# Designing a Minibinder Against Ribonuclease P Protein

The surface covered by this binder is a face of a β-sheet, with its exposed edge strand and an adjoining helix. Hydrophobic side chains occupy the middle, and lysines and arginines line the rim. It belongs to the protein component of ribonuclease P from Chloroflexota.

Target sequence: MQKNFRLTKSSDFADIRKHGKAWSNEDLTLIVKSSNLDMQPISRFGFIVSKKVGNAVVRNRCKRHMRESIKQFAIRKGYDLVFIARPSIANKNHEEIINSMHKLLYSAKLVKC

Starting binder, 79 residues: DIFERLNAELRRRFPNDDYEFAFALENGRWYATIAYRDGDEYSTMYIYYDPSSEDDEETREELIDIVIDVIEFFEEDEQ

The binder's third strand pairs with the target's edge strand at Ala22 and Ser24, while its second helix lies across the sheet. All structures and binding outcomes here are computed predictions, with no affinity measurements behind them. Each trial mutates the incumbent, the best design so far, and is judged against it.

## Trial 1: Glu62Gln and Asp69Glu

Together, Glu62Gln and Asp69Glu in the second helix are predicted to be advantageous. Binder position 62 trades a salt bridge with target Arg86 for a hydrogen bond. The longer Glu69 leaves target Lys52 to lie against Arg86 and pair with its charge. The arginine may be better held this way, although neither mutation can be credited alone. This design becomes the incumbent.

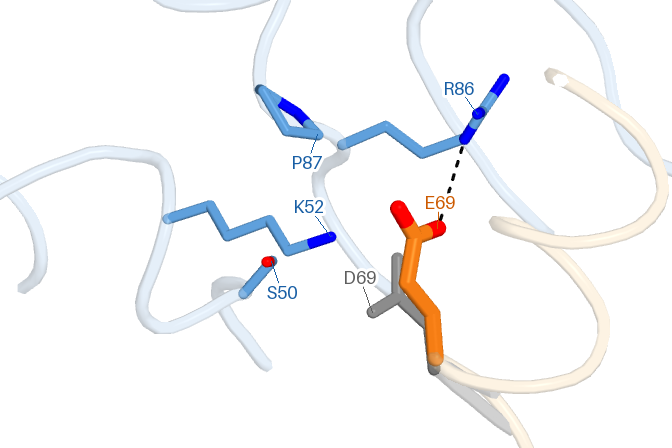
Asp69Glu, with the old side chain in gray, the new one in orange, and target residues including Lys52 and Arg86 in blue. Throughout, dashed lines are the polar contacts of just the one model drawn; the description keeps to bonds found in a majority of the models.

## Trial 2: Met45Phe

Met45Phe, in the third strand, is predicted to be tolerated. The ring keeps methionine's contacts with target Arg17, Gly20 and Ile31 and adds Lys21 and Ala22. However, binder Tyr48 loses target Lys21 and binder Phe74 loses target Ile31, so gains and losses may cancel. Met45 stays.

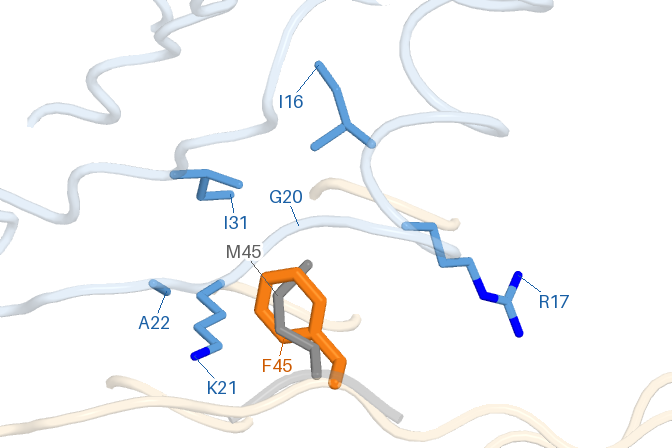
Met45Phe beside target Arg17, Gly20, Lys21, Ala22 and Ile31.

## Trial 3: Tyr46Pro and Asp50Val

The prediction for Tyr46Pro with Asp50Val is neutral. Both third-strand positions keep their backbone hydrogen bonds, to target Ala22 and Ser24 respectively. Pro46 touches target Lys21 while binder Tyr48 loses it, and Val50 reaches target Trp23 and Ser107. The added contacts bring no net benefit, and neither mutation is kept.

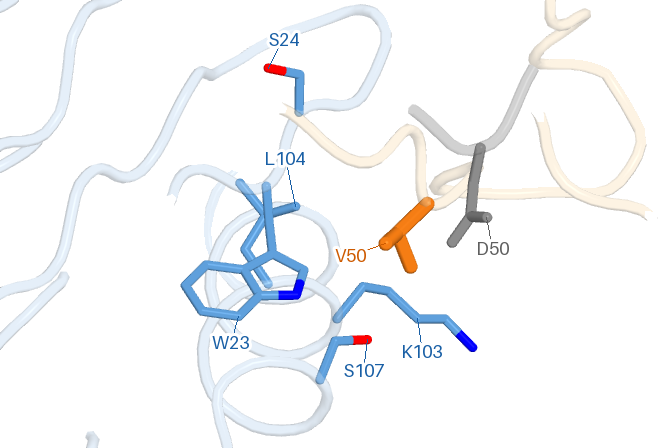
Asp50Val near target Trp23, Ser24 and Ser107.

## Trial 4: Tyr49Ser and Glu69Asp

Combining Tyr49Ser with Glu69Asp is predicted to be severely damaging. In the third strand, Tyr49 rests on target Ser24 and Asn25, whereas serine only grazes Ser24. Asp69 returns to target Lys52, and target Arg86 loses both its salt bridge and its hydrogen bond from binder Gln62. Either loss could explain the decline, and both mutations are discarded.

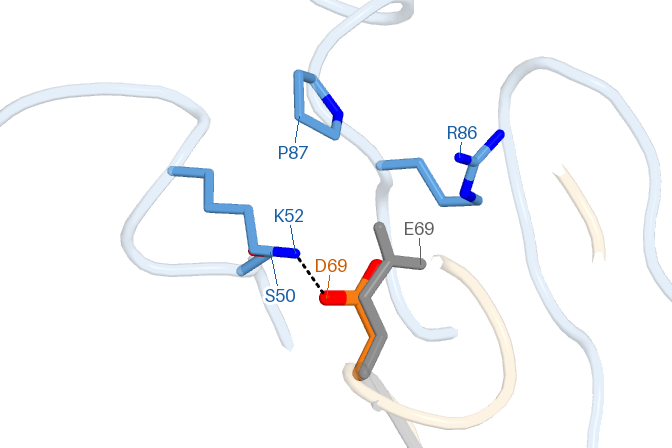
Glu69Asp with target Lys52 and Arg86.

## Trial 5: Tyr48Lys and Gln62Asn

Heavy damage is predicted for Tyr48Lys with Gln62Asn. Lys48 still touches target Trp23, but loses the tyrosine's contact with Lys21 and its backbone bond to Ser24. It also brings positive charge to a basic surface. The shorter Asn62 no longer hydrogen-bonds to target Arg86. Both sites plausibly suffer, and the incumbent stands.

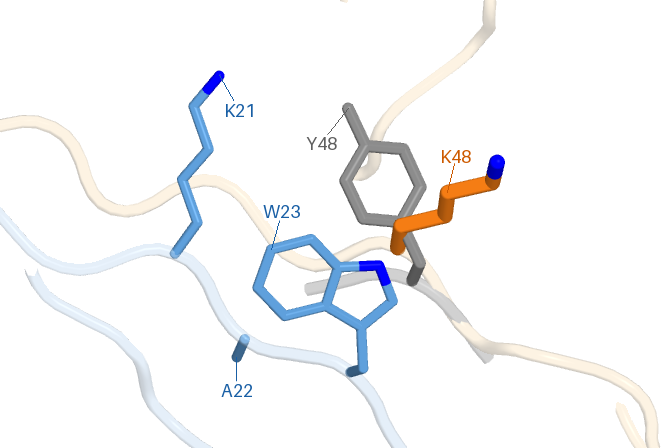
Tyr48Lys against target Lys21, Ala22 and Trp23.

## Trial 6: Asp50Val

On its own, Asp50Val is predicted to be tolerated. Valine preserves the backbone bond to target Ser24 and adds contact with target Trp23, Leu104 and Ser107. This position seems to contribute chiefly through its main chain, so Asp50 remains.

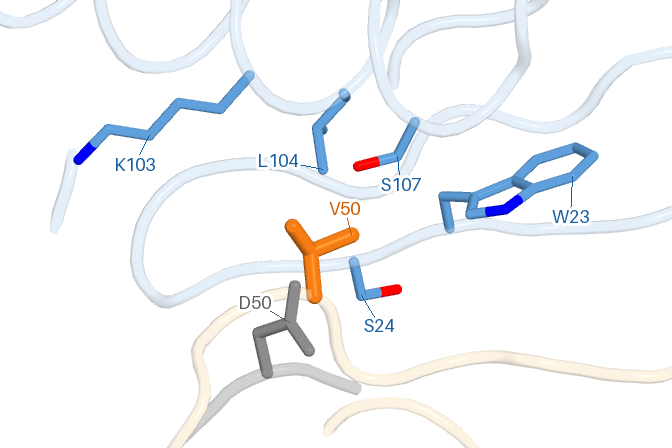
Asp50Val with target Trp23, Ser24, Leu104 and Ser107.

## Trial 7: Gln62Tyr

Gln62Tyr is predicted to be damaging. The ring lies against target Glu26 and Arg86, but glutamine's hydrogen bond to Arg86 disappears. A polar partner for the arginine appears more useful here than added bulk, and Gln62 is retained.

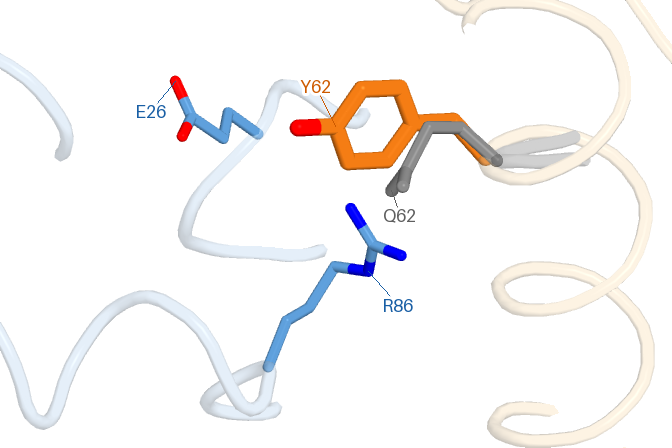
Gln62Tyr beside target Glu26 and Arg86.

## Trial 8: Tyr48Val and Phe74Asp

Pairing Tyr48Val with Phe74Asp is predicted to be damaging. Val48 keeps the strand pairing and contact with target Trp23 but loses Lys21. In the second helix, Phe74 covers target Ile16, Arg17 and Ile31, all of which aspartate abandons. Binder Glu76 also loses its salt bridge to target Lys51. Replacing a ring with a charge beside hydrophobic residues is a likely cost, though it is not isolated here. Both mutations are dropped.

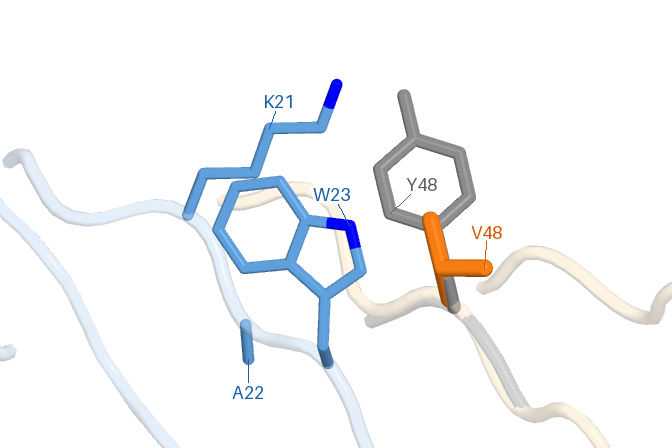
Tyr48Val over target Lys21, Ala22 and Trp23.

## Trial 9: Tyr46Pro

Taken alone, Tyr46Pro is predicted to make no appreciable difference. Proline has no amide hydrogen, but its carbonyl can still accept a hydrogen bond, and the pairing with target Ala22 survives. It gains contact with target Lys21 as binder Tyr48 loses it, and binder Glu76 parts from target Lys51. The incumbent keeps Tyr46.

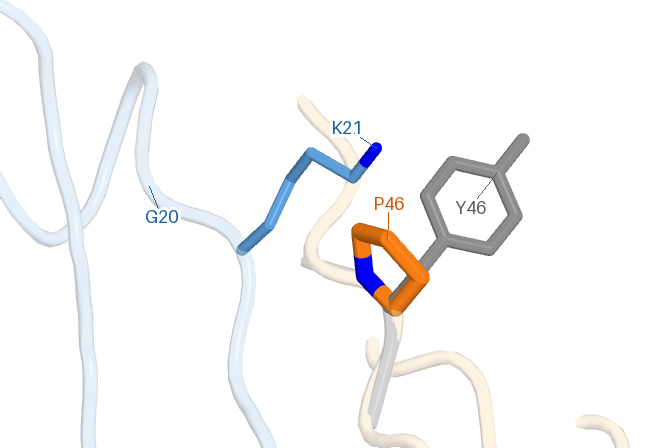
Tyr46Pro next to target Gly20 and Lys21.

## Trial 10: Tyr36Phe

An advantage is predicted for Tyr36Phe, in the second strand. Both rings rest on target Arg17, and in the incumbent the tyrosine hydroxyl makes no hydrogen bond to the target. With the hydroxyl gone, binder Asp38 forms a salt bridge with Arg17, perhaps because the arginine can settle differently. This design becomes the incumbent.

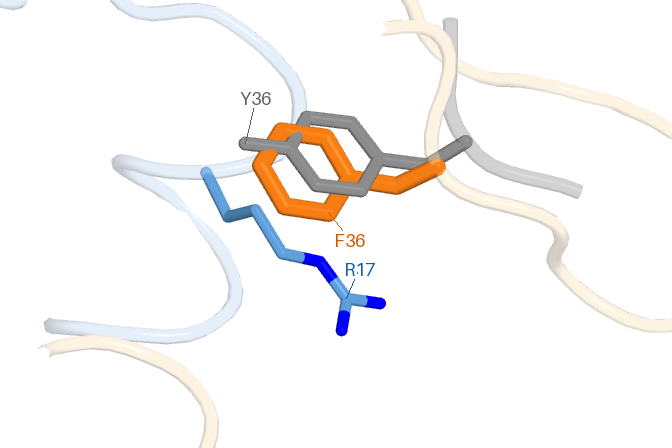
Tyr36Phe against target Arg17.

## Trial 11: Ser43Ala and Glu69Gln

Ser43Ala with Glu69Gln is predicted to be strongly damaging. In the third strand, Ala43 touches target Lys18 as serine does. Gln69 leaves target Arg86, instead touching Ile84 and hydrogen-bonding to Thr29 and the Ala85 backbone. Binder Asp38 also loses its salt bridge. The lost charge pairs are the likelier cause, although alanine cannot be excluded. Neither mutation is kept.

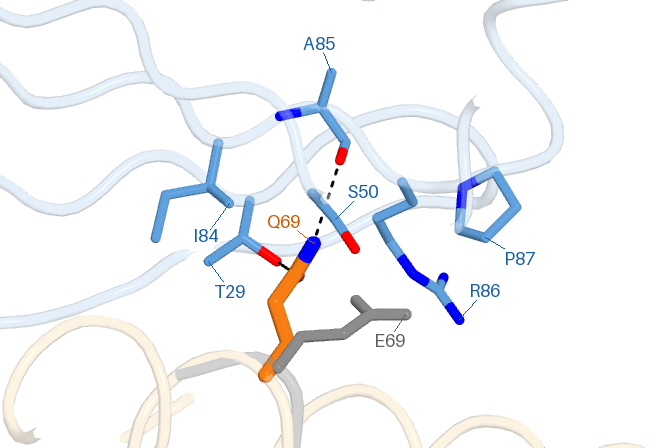
Glu69Gln among target Thr29, Ile84, Ala85 and Arg86.

## Trial 12: Ile47Asp

The single mutation Ile47Asp is predicted to be severely damaging. Aspartate keeps the isoleucine's contact with target Ala22 and even adds a hydrogen bond to Ser24, so the contacts alone do not explain the result. A carboxylate is probably costly to bury here, and aspartate suits a β-strand poorly. Ile47 stays.

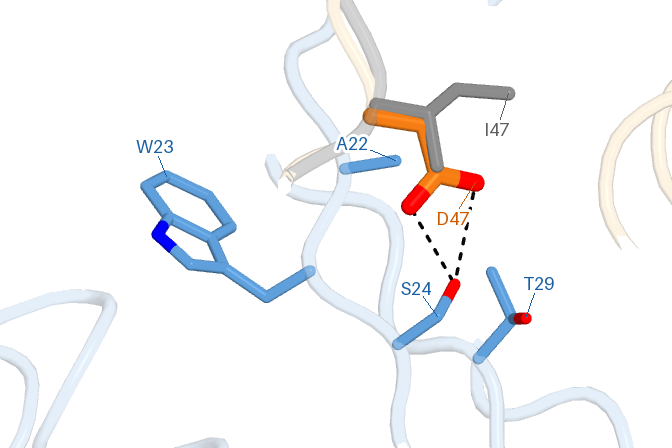
Ile47Asp near target Ala22, Ser24 and Thr29.

## Trial 13: Phe36Leu

Phe36Leu is predicted to be damaging. Leucine only brushes target Arg17, and binder Asp38 loses its salt bridge to that residue. A new salt bridge between binder Glu41 and target Lys18 does not compensate. A flat ring seems to support the arginine better, and Phe36 is retained.

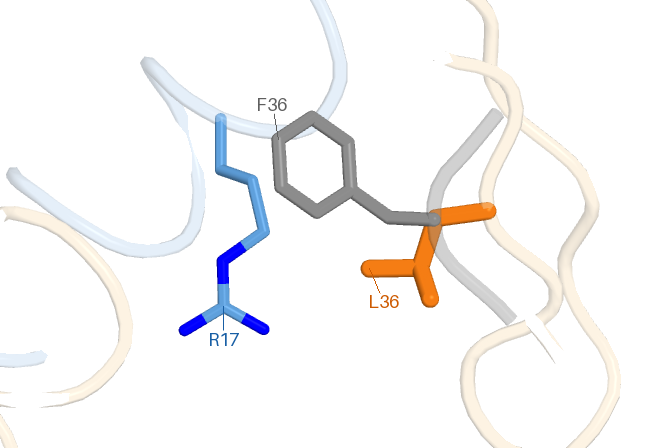
Phe36Leu beside target Arg17.

## Trial 14: Asp38Gln and Phe73Tyr

For Asp38Gln with Phe73Tyr, the predicted effect is damaging. In the second strand, Gln38 reduces the salt bridge with target Arg17 to a hydrogen bond. In the second helix, Tyr73 keeps contact with target Phe13, Ile48, Val82 and Ile84 and adds Ile31, but carries a hydroxyl into hydrophobic surroundings. Either change could be responsible, and both are discarded.

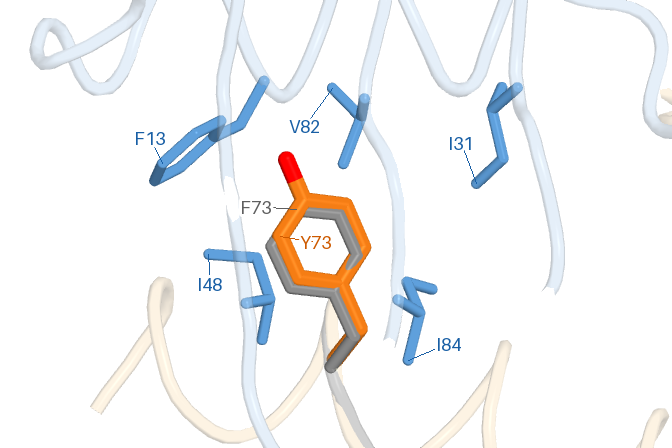
Phe73Tyr among target Phe13, Ile31, Ile48, Val82 and Ile84.

## Trial 15: Ser52Glu

The loop mutation Ser52Glu is predicted to be tolerated. Serine makes only glancing contact with target Glu26, and glutamate places a like charge nearby. Solvent at this edge of the interface may soften the repulsion. The incumbent is unchanged.

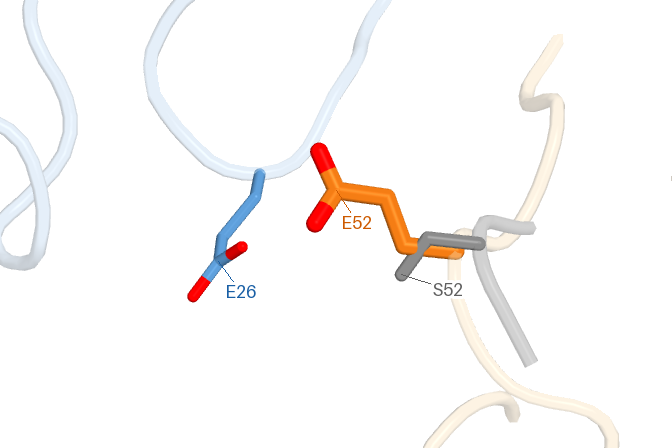
Ser52Glu near target Glu26.

## Trial 16: Phe74Met and Asp77Thr

Phe74Met and Asp77Thr, both in the second helix, are jointly predicted to be damaging. Methionine keeps target Arg17 but loses Ile16 and Ile31. Thr77 touches target Phe13, where the incumbent's aspartate has no lasting contact. Reduced hydrophobic coverage at position 74 may outweigh that gain, and neither mutation is kept.

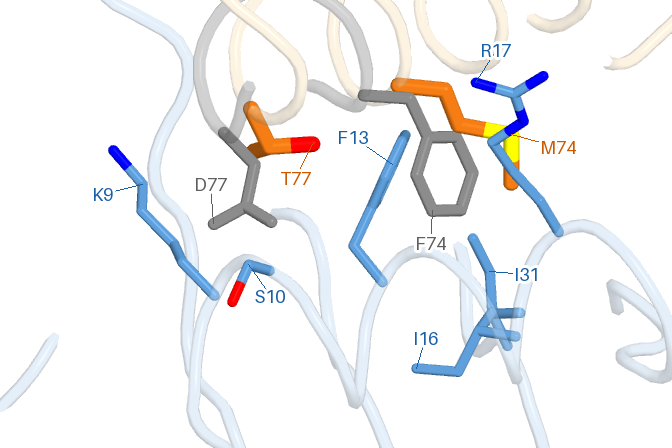
Phe74Met and Asp77Thr with target Phe13, Ile16, Arg17 and Ile31.

## Trial 17: Ile66Ala and Asp77Ile

Ile66Ala and Asp77Ile, also in the second helix, are jointly predicted to be advantageous. Alanine largely gives up the isoleucine's contacts with target Ser24 and Arg86, while Ile77 places a hydrophobic side chain on target Phe13. New hydrogen bonds link binder Tyr49 to the target Glu26 backbone and the binder Gln62 backbone to target Arg86, though binder Phe74 loses target Ile16. Less crowding, better coverage of Phe13, or both may account for the gain. This design becomes the incumbent.

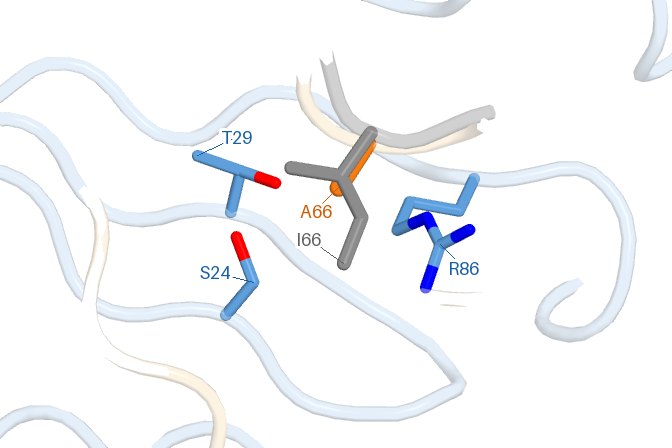
Ile66Ala facing target Ser24, Thr29 and Arg86.

## Trial 18: Met45Phe and Phe73Trp

Damage is predicted when Met45Phe accompanies Phe73Trp. Phe45 gains target Lys21 and Ala22 but loses Arg17, and Trp73 adds target Ile31 to its existing partners. Meanwhile, binder Phe74 loses Ile31 and binder Tyr49 loses its bond to target Glu26. Met45Phe was tolerated in an earlier incumbent, which suggests crowding by tryptophan or by the enlarged rings together. Both mutations are discarded.

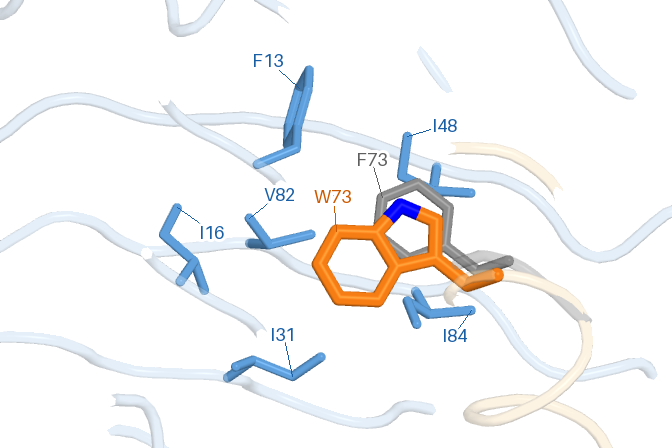
Phe73Trp among target Phe13, Ile31, Ile48, Val82 and Ile84.

## The final design

The best design comes from trial 17. It carries Tyr36Phe, Glu62Gln, Ile66Ala, Asp69Glu and Asp77Ile, and is predicted to be far better than the start, with a confidently modelled interface.

Final sequence: DIFERLNAELRRRFPNDDYEFAFALENGRWYATIAFRDGDEYSTMYIYYDPSSEDDEETREQLIDAVIEVIEFFEEIEQ

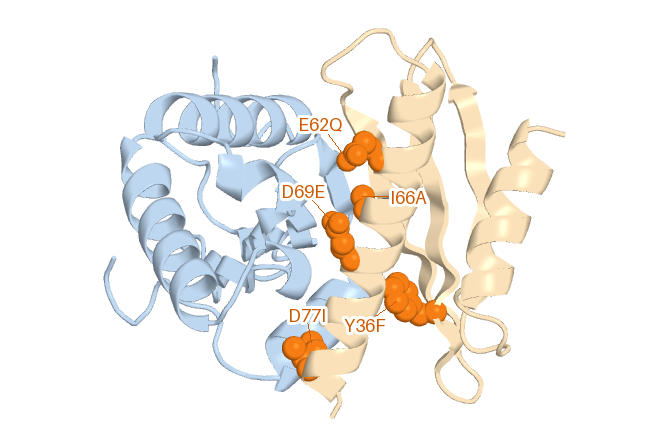
The final complex, with the target in pale blue, the binder in pale orange, and side chains that differ from the start as orange spheres.

## What this target wants from a binder

The predictions favor a binder strand paired with target Ala22 and Ser24 through the backbone at positions 46, 48 and 50. Positions 46 and 50 accept quite different side chains. Binder Ile47 is best left hydrophobic, and the stronger designs keep Tyr48 and Tyr49, although neither is tested alone.

On the hydrophobic patch, the favored arrangement puts binder Phe73 against target Phe13, Ile48, Val82 and Ile84, with binder Met45 and Phe74 covering target Ile31. Binder Ile77 on target Phe13 is favored in combination with a small Ala66.

At the rim, the predictions favor binder Glu69 and Gln62 as charged and polar partners for target Arg86. Target Arg17 is best served by a phenyl ring at binder position 36 and a nearby carboxylate, supplied by Glu78 in the final model.

The changes to avoid are aspartate at binder position 47, leucine at 36 and tyrosine at 62. Evidence from paired mutations also argues against shortening or neutralizing Glu69, enlarging Phe73, and replacing Phe74. Extra contacts alone do not ensure better predicted binding, because the side chain must also suit the space and polarity of its site.